# Fitting a minibinder to a PilZ domain

This site on a PilZ domain-containing protein from Desulfobotulus poses a mixed chemical problem: its strands expose aromatic rings and backbone hydrogen-bonding groups, while arginines and lysines surround them with positive charge. A 64-residue minibinder has to accommodate both.

Target sequence: MIRENRKWPRVYFSAKDEVAGEIRIKEELIFSARVLNISEGGLALSLETEPETSFKRGDRFQLKALKGKEMLVLTAPAVMEVRWVTVYEGFKKTGLGCAFLYMIPPDRNRIRRFMEKC

Starting binder: MRVFVQEEGKEPLEVFLNENNVVTDMDDEDLEGMIQYFIKLVLELKDITVLFNGRPARIWVEED

Predicted structure:
């Protein structure tokens, strides 16, 4: 190893966990997407492959809330950037890897607590 | 069993797992995340091809 791993730890959710994110793309477009995993630095989303909005690397949107066993509404929406987009034809699902570009520190702590309760 | 990933036009890379989690410290964090997204499906179907940022990527299992 050249150096120690510096990645944020991730929590992975099963289908039974039913974790979802409330996402805002523009002033009026809000949708819910299944969250497959989350860390303090980002999350992975799964969406139905339907063409209301196409996604590509560099697209930005906001995370307003997380829904799991409990609801977490962020104090200020976190800005996310799409890092990767993936599609498997057999799934009819689009996978998005997202990084948090901007998140106020209190909300980062609330994300950590949300991860611990899952 | 051994798991591999190959992006179009590149050499295959071996992916190492621990309990369905990618444990390889891959320099490409985006590729690692995509593999983690599909890993359960790969283990079930053994060989899939997906689009990764619009380009083909193959993820497959070799047994014996």
């Amino acid at each position: 190893m050249i150096r120690e791993n510096r990645k944020w730890p991730r929590v992975y959710f099963s289908a039974k966990d039913e974790v979802a994110g409330e996402i805002r793309i523009k002033e009026e477009l809000i949708f819910s997407a299944r969250v497959l995993n989350i860390s303090e630095g980002g999350l992975a989303l799964s969406l139905e492959t339907e063409p209301e909005t196409s996604f590509k690397r560099g697209d930005r949107f906001q995370l307003k809330a997380l829904k799991g066993k409990e609801m977490l509404v962020l104090t200020a929406p976190a800005v996310m950037e799409v890092r990767w987009v993936t599609v498997y034809e057999g799934f009819k699902k689009t996978g998005l890897g997202c990084a948090f570009l901007y998140m106020i520190p209190p909300d980062r702590n609330r994300i950590r607590r949300f991860m611990e309760k899952c | 069993m051994r798991v591999f990933v190959q992006e179009e036009g590149k050499e295959p890379l071996e992916v190492f797992l621990n309990e369905n989690n990618v444990v390889t410290d891959m320099d490409d964090e985006d590729l690692e995340g995509m593999i983690q997204y599909f890993i359960k499906l790969v283990l079930e179907l053994k060989d899939i091809t997906v689009l990764f940022n619009g380009r083909p990527a193959r993820i497959w299992v070799e047994e014996d």

Every structure here is computed, and every gain, loss or tie is an estimate rather than a measurement. Each mutant is compared with the template, the best design so far.

## The face around target Tyr88

Val50Ile lengthens a side chain on binder strand 2 that rests against target Tyr88. In the model, the binder appears to bind less tightly. No reliable pose emerges, so crowding by the added carbon is only a guess.

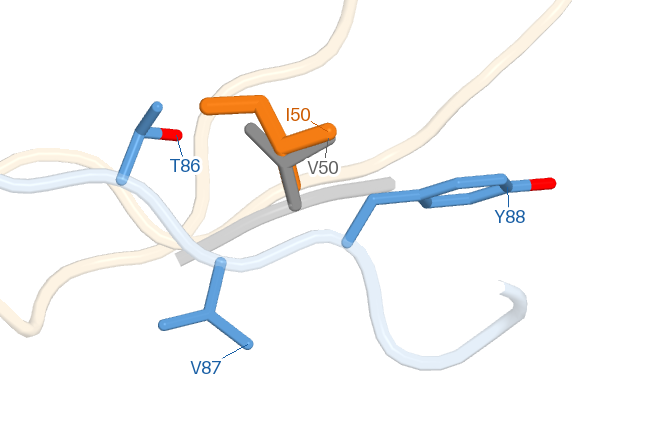
Val50Ile near target Thr86, Val87 and Tyr88, with the old side chain gray, the new one orange and target residues blue. The close-ups each come from a single predicted structure, whose polar contacts are dashed; a bond that most other predictions lack is treated as absent in the text.

Leu45Lys and Phe52Ile replace a binder helix residue touching target Tyr88 and a strand residue touching target Trp84. This mutant's predicted engagement with the target fades. Its placement is uncertain, and either swap could be responsible.

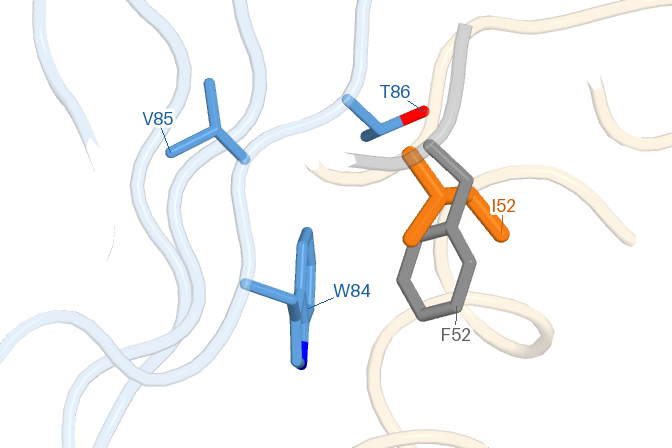
Phe52Ile beside target Trp84, Val85 and Thr86.

Phe38Ile and Ile48Arg alter two binder residues that touch target Tyr88, with Phe38 also contacting target Thr86. The model estimates that the pair diminishes binding. It finds no dependable pose, and the effects of losing a ring and adding a charge cannot be separated.

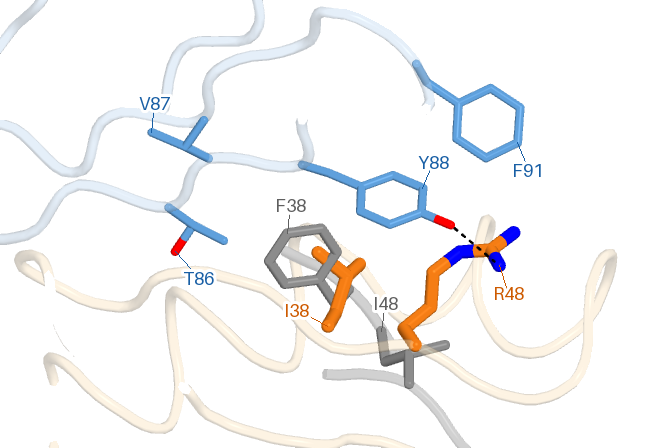
Phe38Ile and Ile48Arg near target Thr86, Val87, Tyr88 and Phe91.

## The binder's helix and the target's basic rim

Gln36Glu puts a negative charge where the binder leans on target Tyr12. Predicted affinity stands about level with the template's. Glu36 keeps that packing, hydrogen-bonds to Tyr12 and forms salt bridges with target Arg6 and Arg10. However, binder Glu32 trades target Lys7 for Arg6, and binder Tyr37 stops packing against target Ser46, which may offset the gains.

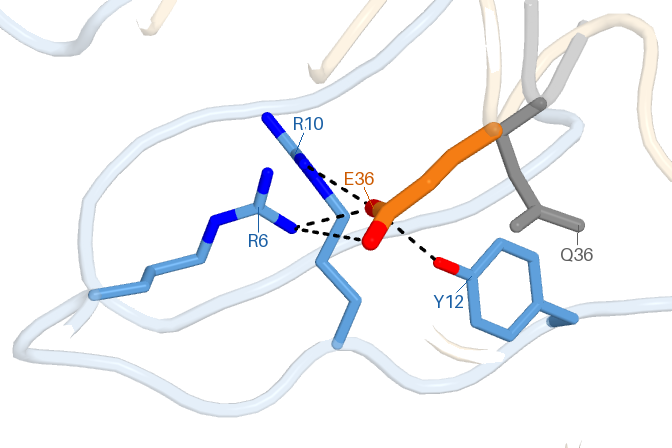
Gln36Glu with target Arg6, Arg10 and Tyr12.

Glu32Lys reverses the charge of a binder residue salt-bridged to target Lys7. The complex is expected to form far less readily. No convincing pose results, plausibly because an attraction to the basic rim becomes a repulsion.

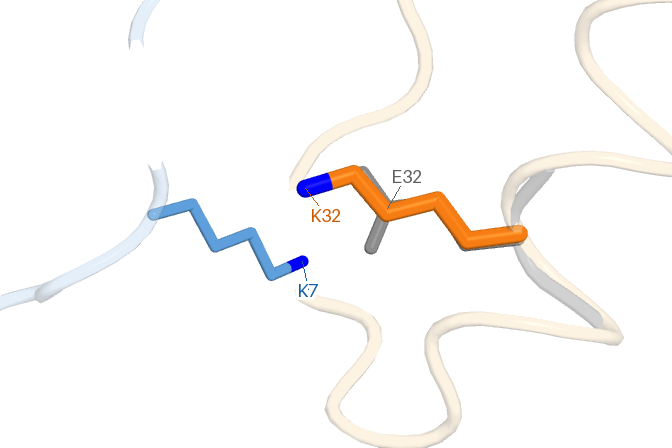
Glu32Lys near target Lys7, with the mutant laid onto the earlier design's pose.

Leu45Lys, on its own, replaces the binder leucine lying against target Tyr88. According to the prediction, it makes the binder better at holding the target, and this mutant becomes the template. Lys45 only grazes the ring, so contacts do not explain the gain. The result suggests that Phe52Ile caused the earlier pair's decline.

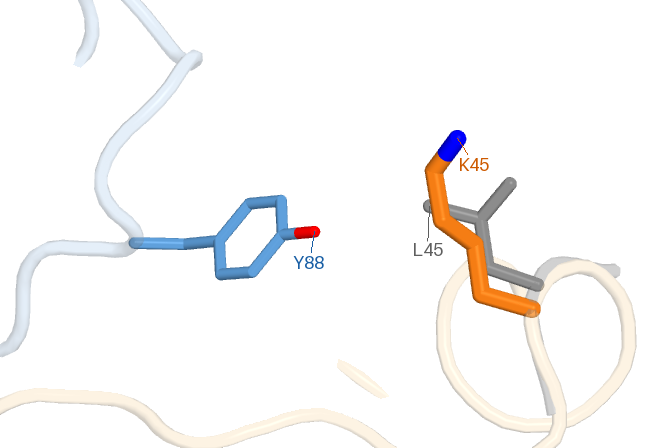
Leu45Lys beside target Tyr88.

Gly33Phe adds a ring where the binder's helix just brushes target Trp84. The modelled binder appears to bind far less tightly. It has no trustworthy pose, perhaps because a bulky side chain disturbs the close approach that glycine allows.

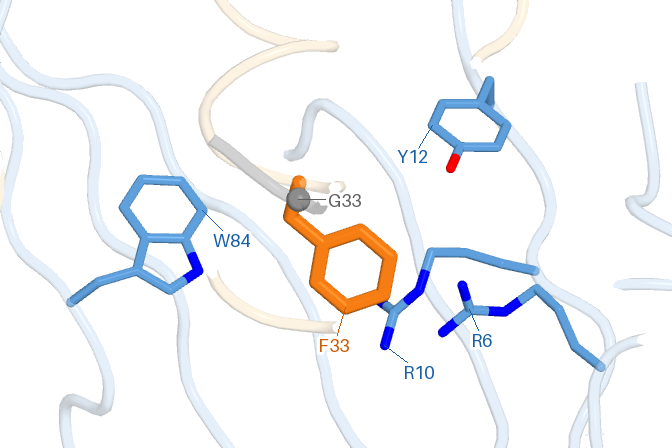
Gly33Phe among target Arg6, Arg10, Tyr12 and Trp84.

Asp30Tyr replaces a binder residue that salt-bridges to target Arg83, packs against Arg83 and Trp84, and makes a backbone hydrogen bond with Trp84. Predicted engagement remains about steady. Tyr30 packs against both and hydrogen-bonds to Arg83, which may compensate for the lost charge. The template stays.

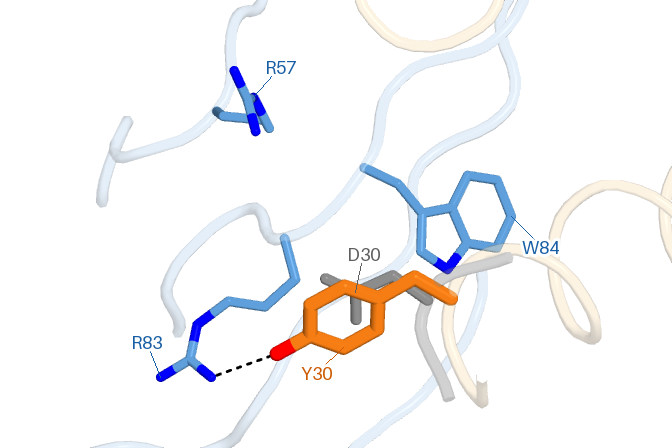
Asp30Tyr with target Arg57, Arg83 and Trp84.

Asp30Trp and Gly33Asp together change the binder's partner for target Arg83 and the glycine skimming target Trp84. The model estimates a large drop in binding. With no credible pose, neither swap can be singled out, though both add bulk near Trp84.

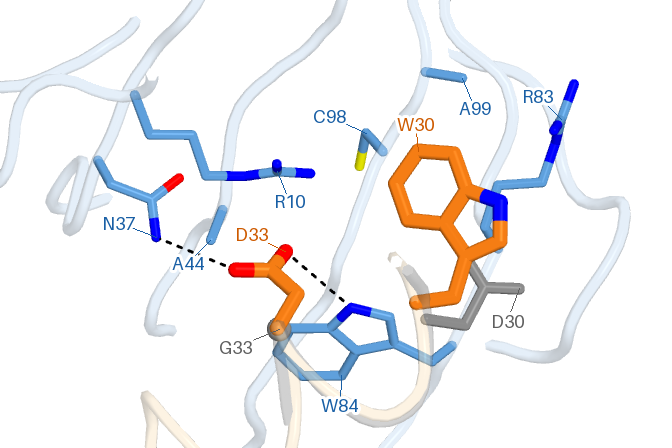
Asp30Trp and Gly33Asp near target Arg10, Arg83 and Trp84.

## The paired strands and flanking loops

Met26Gln changes a binder loop residue with no lasting target contact, while Leu51Tyr changes one with backbone hydrogen bonds to target Thr86 and Val87. Predicted affinity stands above the template's, and both swaps are carried forward.

Tyr51 keeps those bonds and packs against Val87, while Gln26 grazes target Lys7. Elsewhere, binder Val22 meets target Tyr12, and binder Met34 and Tyr37 leave target Trp84. Neither swap can take sole credit.

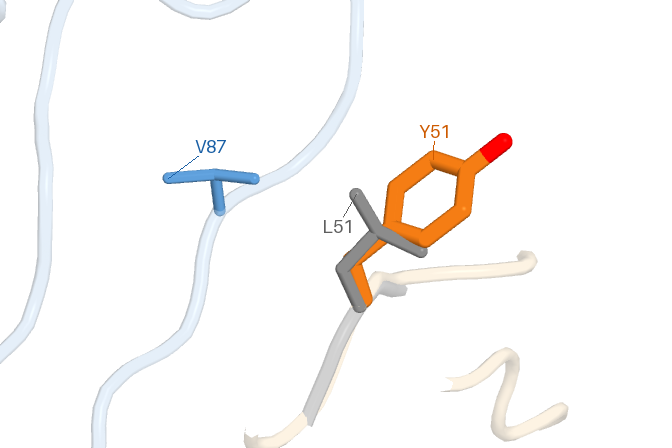
Leu51Tyr beside target Val87.

Val22Ile enlarges the binder loop residue now touching target Tyr12. The complex is expected to form less readily. Ile22 makes no steady contact, and although binder Asp27 gains a salt bridge to target Lys7, losing the fit against Tyr12 may matter more.

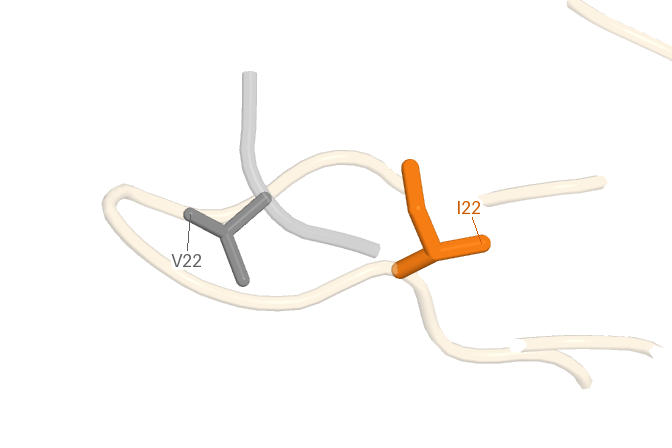
Val22Ile, with the old binder laid onto the new pose and no target residue close enough to draw.

Glu29Val removes a binder acid lying against target Lys7, and Thr49Tyr enlarges a residue that skims target Tyr88. According to the prediction, the pair makes the binder much worse at holding the target. Val29 has no stable contact, Tyr49 still only skims Tyr88, and binder Val22 leaves target Tyr12. Lost charge is a plausible cause, but it is not isolated.

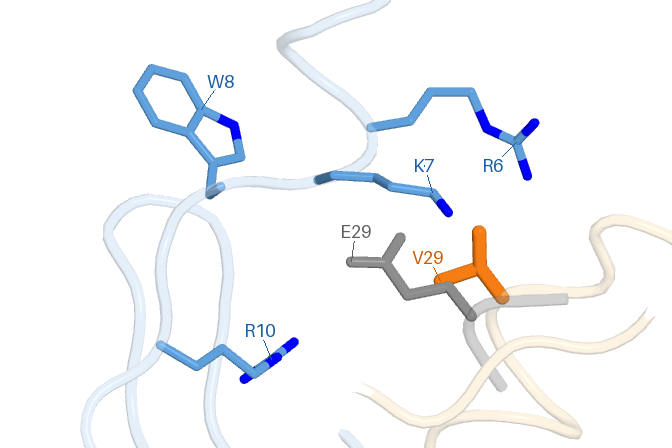
Glu29Val near target Arg6, Lys7, Trp8 and Arg10.

Gln36Arg changes a binder contact with target Tyr12. It comes with Asn53Leu, at a residue that touches target Arg57 and Trp84 and hydrogen-bonds to the backbone of target Val85. The modelled binder appears to bind far less tightly, and its position is unresolved. Arginine may be repelled by the basic rim, while leucine's side chain cannot hydrogen-bond; either could contribute.

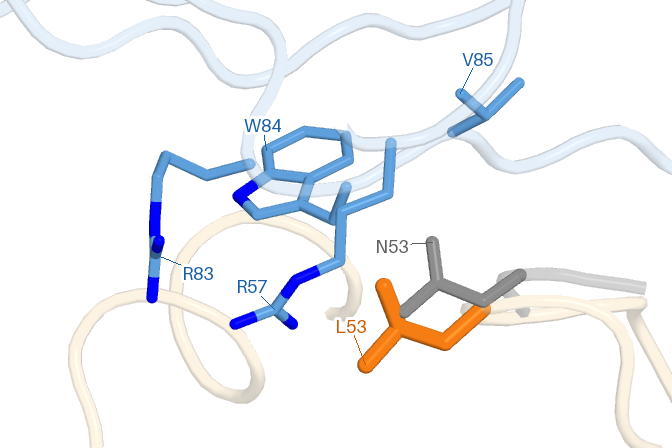
Asn53Leu near target Arg57, Arg83, Trp84 and Val85.

Tyr51Thr removes the binder ring resting on target Val87. Predicted engagement remains roughly steady, and the template keeps Tyr51. Thr51 loses that packing but preserves the backbone bonds to target Thr86 and Val87, suggesting that strand pairing matters more here than the side chain.

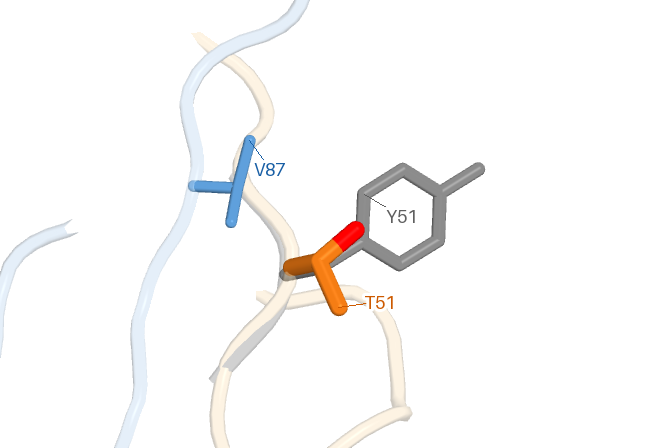
Tyr51Thr beside target Val87.

Val22Ala shrinks the binder's loop contact with target Tyr12. The model estimates that this diminishes binding. Alanine loses the contact just as isoleucine does, so valine's particular size and shape seem to suit this spot.

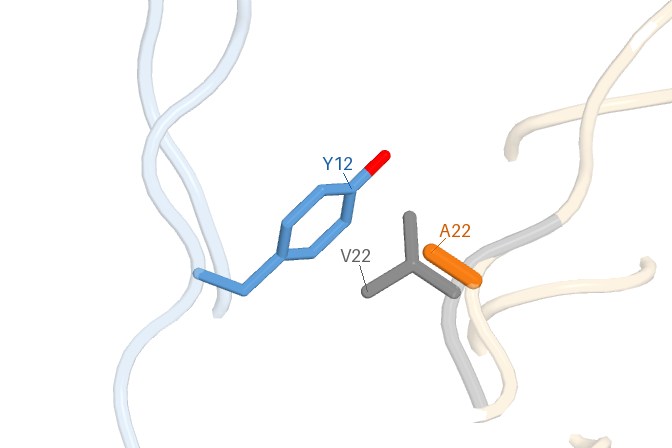
Val22Ala near target Tyr12.

## Along the binder's helix

Glu29Tyr puts an aromatic ring in place of the binder acid beside target Lys7. Predicted affinity stands far below the template's. Tyr29 packs against target Arg10 and forms hydrogen bonds with target Trp8, Arg10 and Ser39, while binder Val22 leaves target Tyr12. Both mutants that neutralize position 29 fare poorly, suggesting that extra contacts cannot replace its charge.

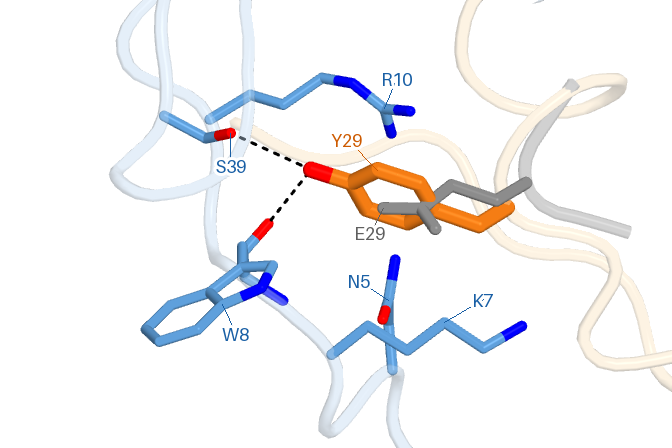
Glu29Tyr among target Asn5, Lys7, Trp8, Arg10 and Ser39.

Glu32Ile exchanges the binder's salt bridge to target Lys7 for a hydrophobic side chain. The complex is expected to form much less readily. Ile32 rests against target Arg6, and binder Asn21 replaces Val22 against target Tyr12. Taken with Glu32Lys, this suggests that the negative charge itself is valuable.

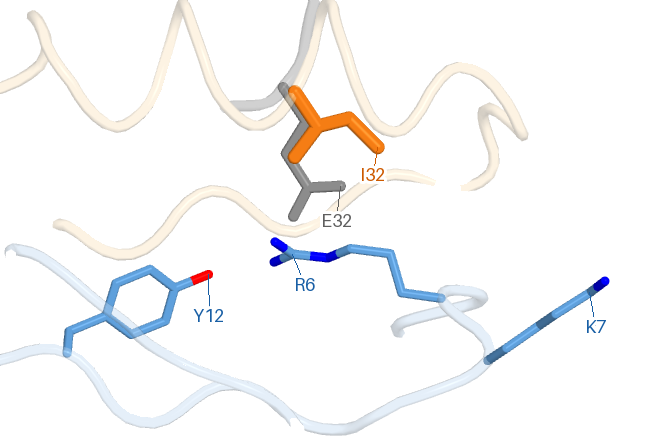
Glu32Ile near target Arg6, Lys7 and Tyr12.

Phe38His introduces a smaller, polar ring where the binder packs against target Thr86, Val87 and Tyr88. According to the prediction, it makes the binder far better at holding the target, and this mutant becomes the template. His38 gives up Val87 and Tyr88 but still packs against Thr86 and now hydrogen-bonds to it. The likely benefit is a polar partner for a threonine that phenylalanine can only cover.

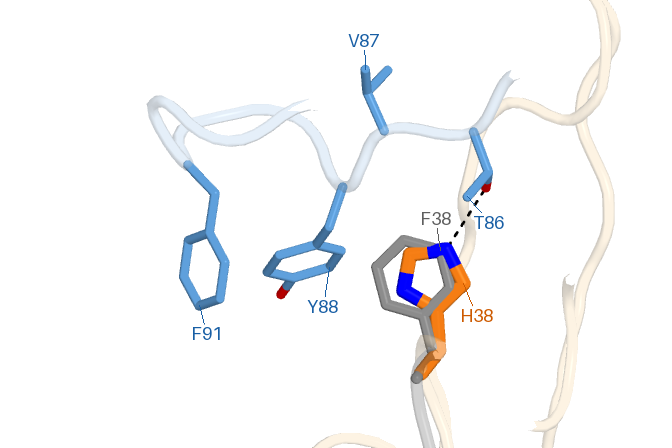
Phe38His with target Thr86, Val87, Tyr88 and Phe91.

Gly33Tyr places a ring and hydroxyl where the binder passes lightly over target Trp84. The modelled binder appears to bind less tightly. Tyr33 packs against target Arg10 and Trp84 and hydrogen-bonds to Arg10, so its contacts do not explain the decline. As with phenylalanine, making room for the ring may carry a cost.

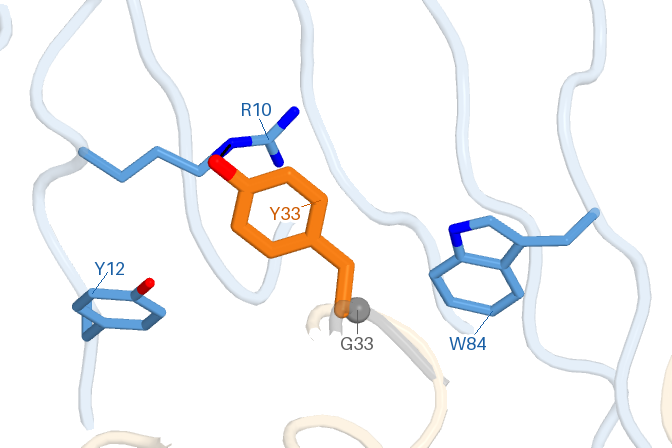
Gly33Tyr near target Arg10, Tyr12 and Trp84.

## The whole interface

The best design carries Met26Gln, Phe38His, Leu45Lys and Leu51Tyr. It is predicted to bind far better than the starting binder, with a confidently modelled interface.

Final binder: MRVFVQEEGKEPLEVFLNENNVVTDQDDEDLEGMIQYHIKLVLEKKDITVYFNGRPARIWVEED

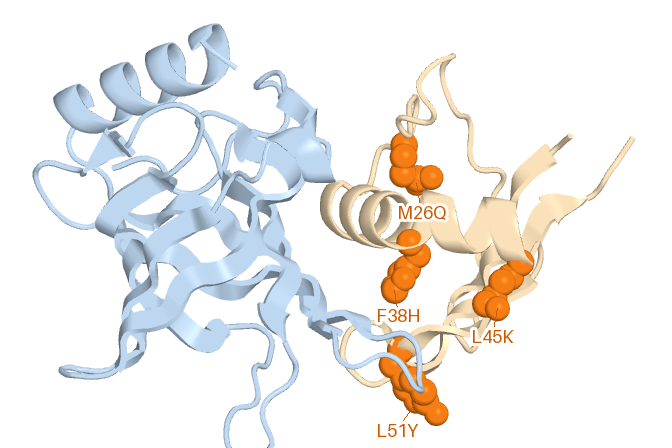
The final complex, with the target pale blue, the binder pale orange and side chains that differ from the start as orange spheres.

The predictions favor a binder that pairs with the target's strand, through backbone bonds from position 51 to target Thr86 and Val87 and from Asn53 to target Val85. Tyrosine or threonine serves at 51. Target Thr86 is best met by a ring that can hydrogen-bond, histidine at binder position 38.

Packing surrounds this polar center. Binder Leu41, Ile48 and Val50 cover target Tyr88, with lysine preferred to leucine at neighboring position 45. Binder Phe52 rests on target Trp84, and Val22 and Gln36 on target Tyr12. Binder Tyr37, never swapped, packs against target Leu36, Thr86 and Gly95 and hydrogen-bonds to target Ser46.

Toward the basic rim, the predictions favor glutamate at binder positions 29 and 32, although neither is a steady contact in the final model. Aspartate or tyrosine at 30 can partner target Arg83. They disfavor removing those glutamates, placing aromatic bulk at 33, enlarging Val50 or resizing Val22, and additional contacts alone are no sign of a better design.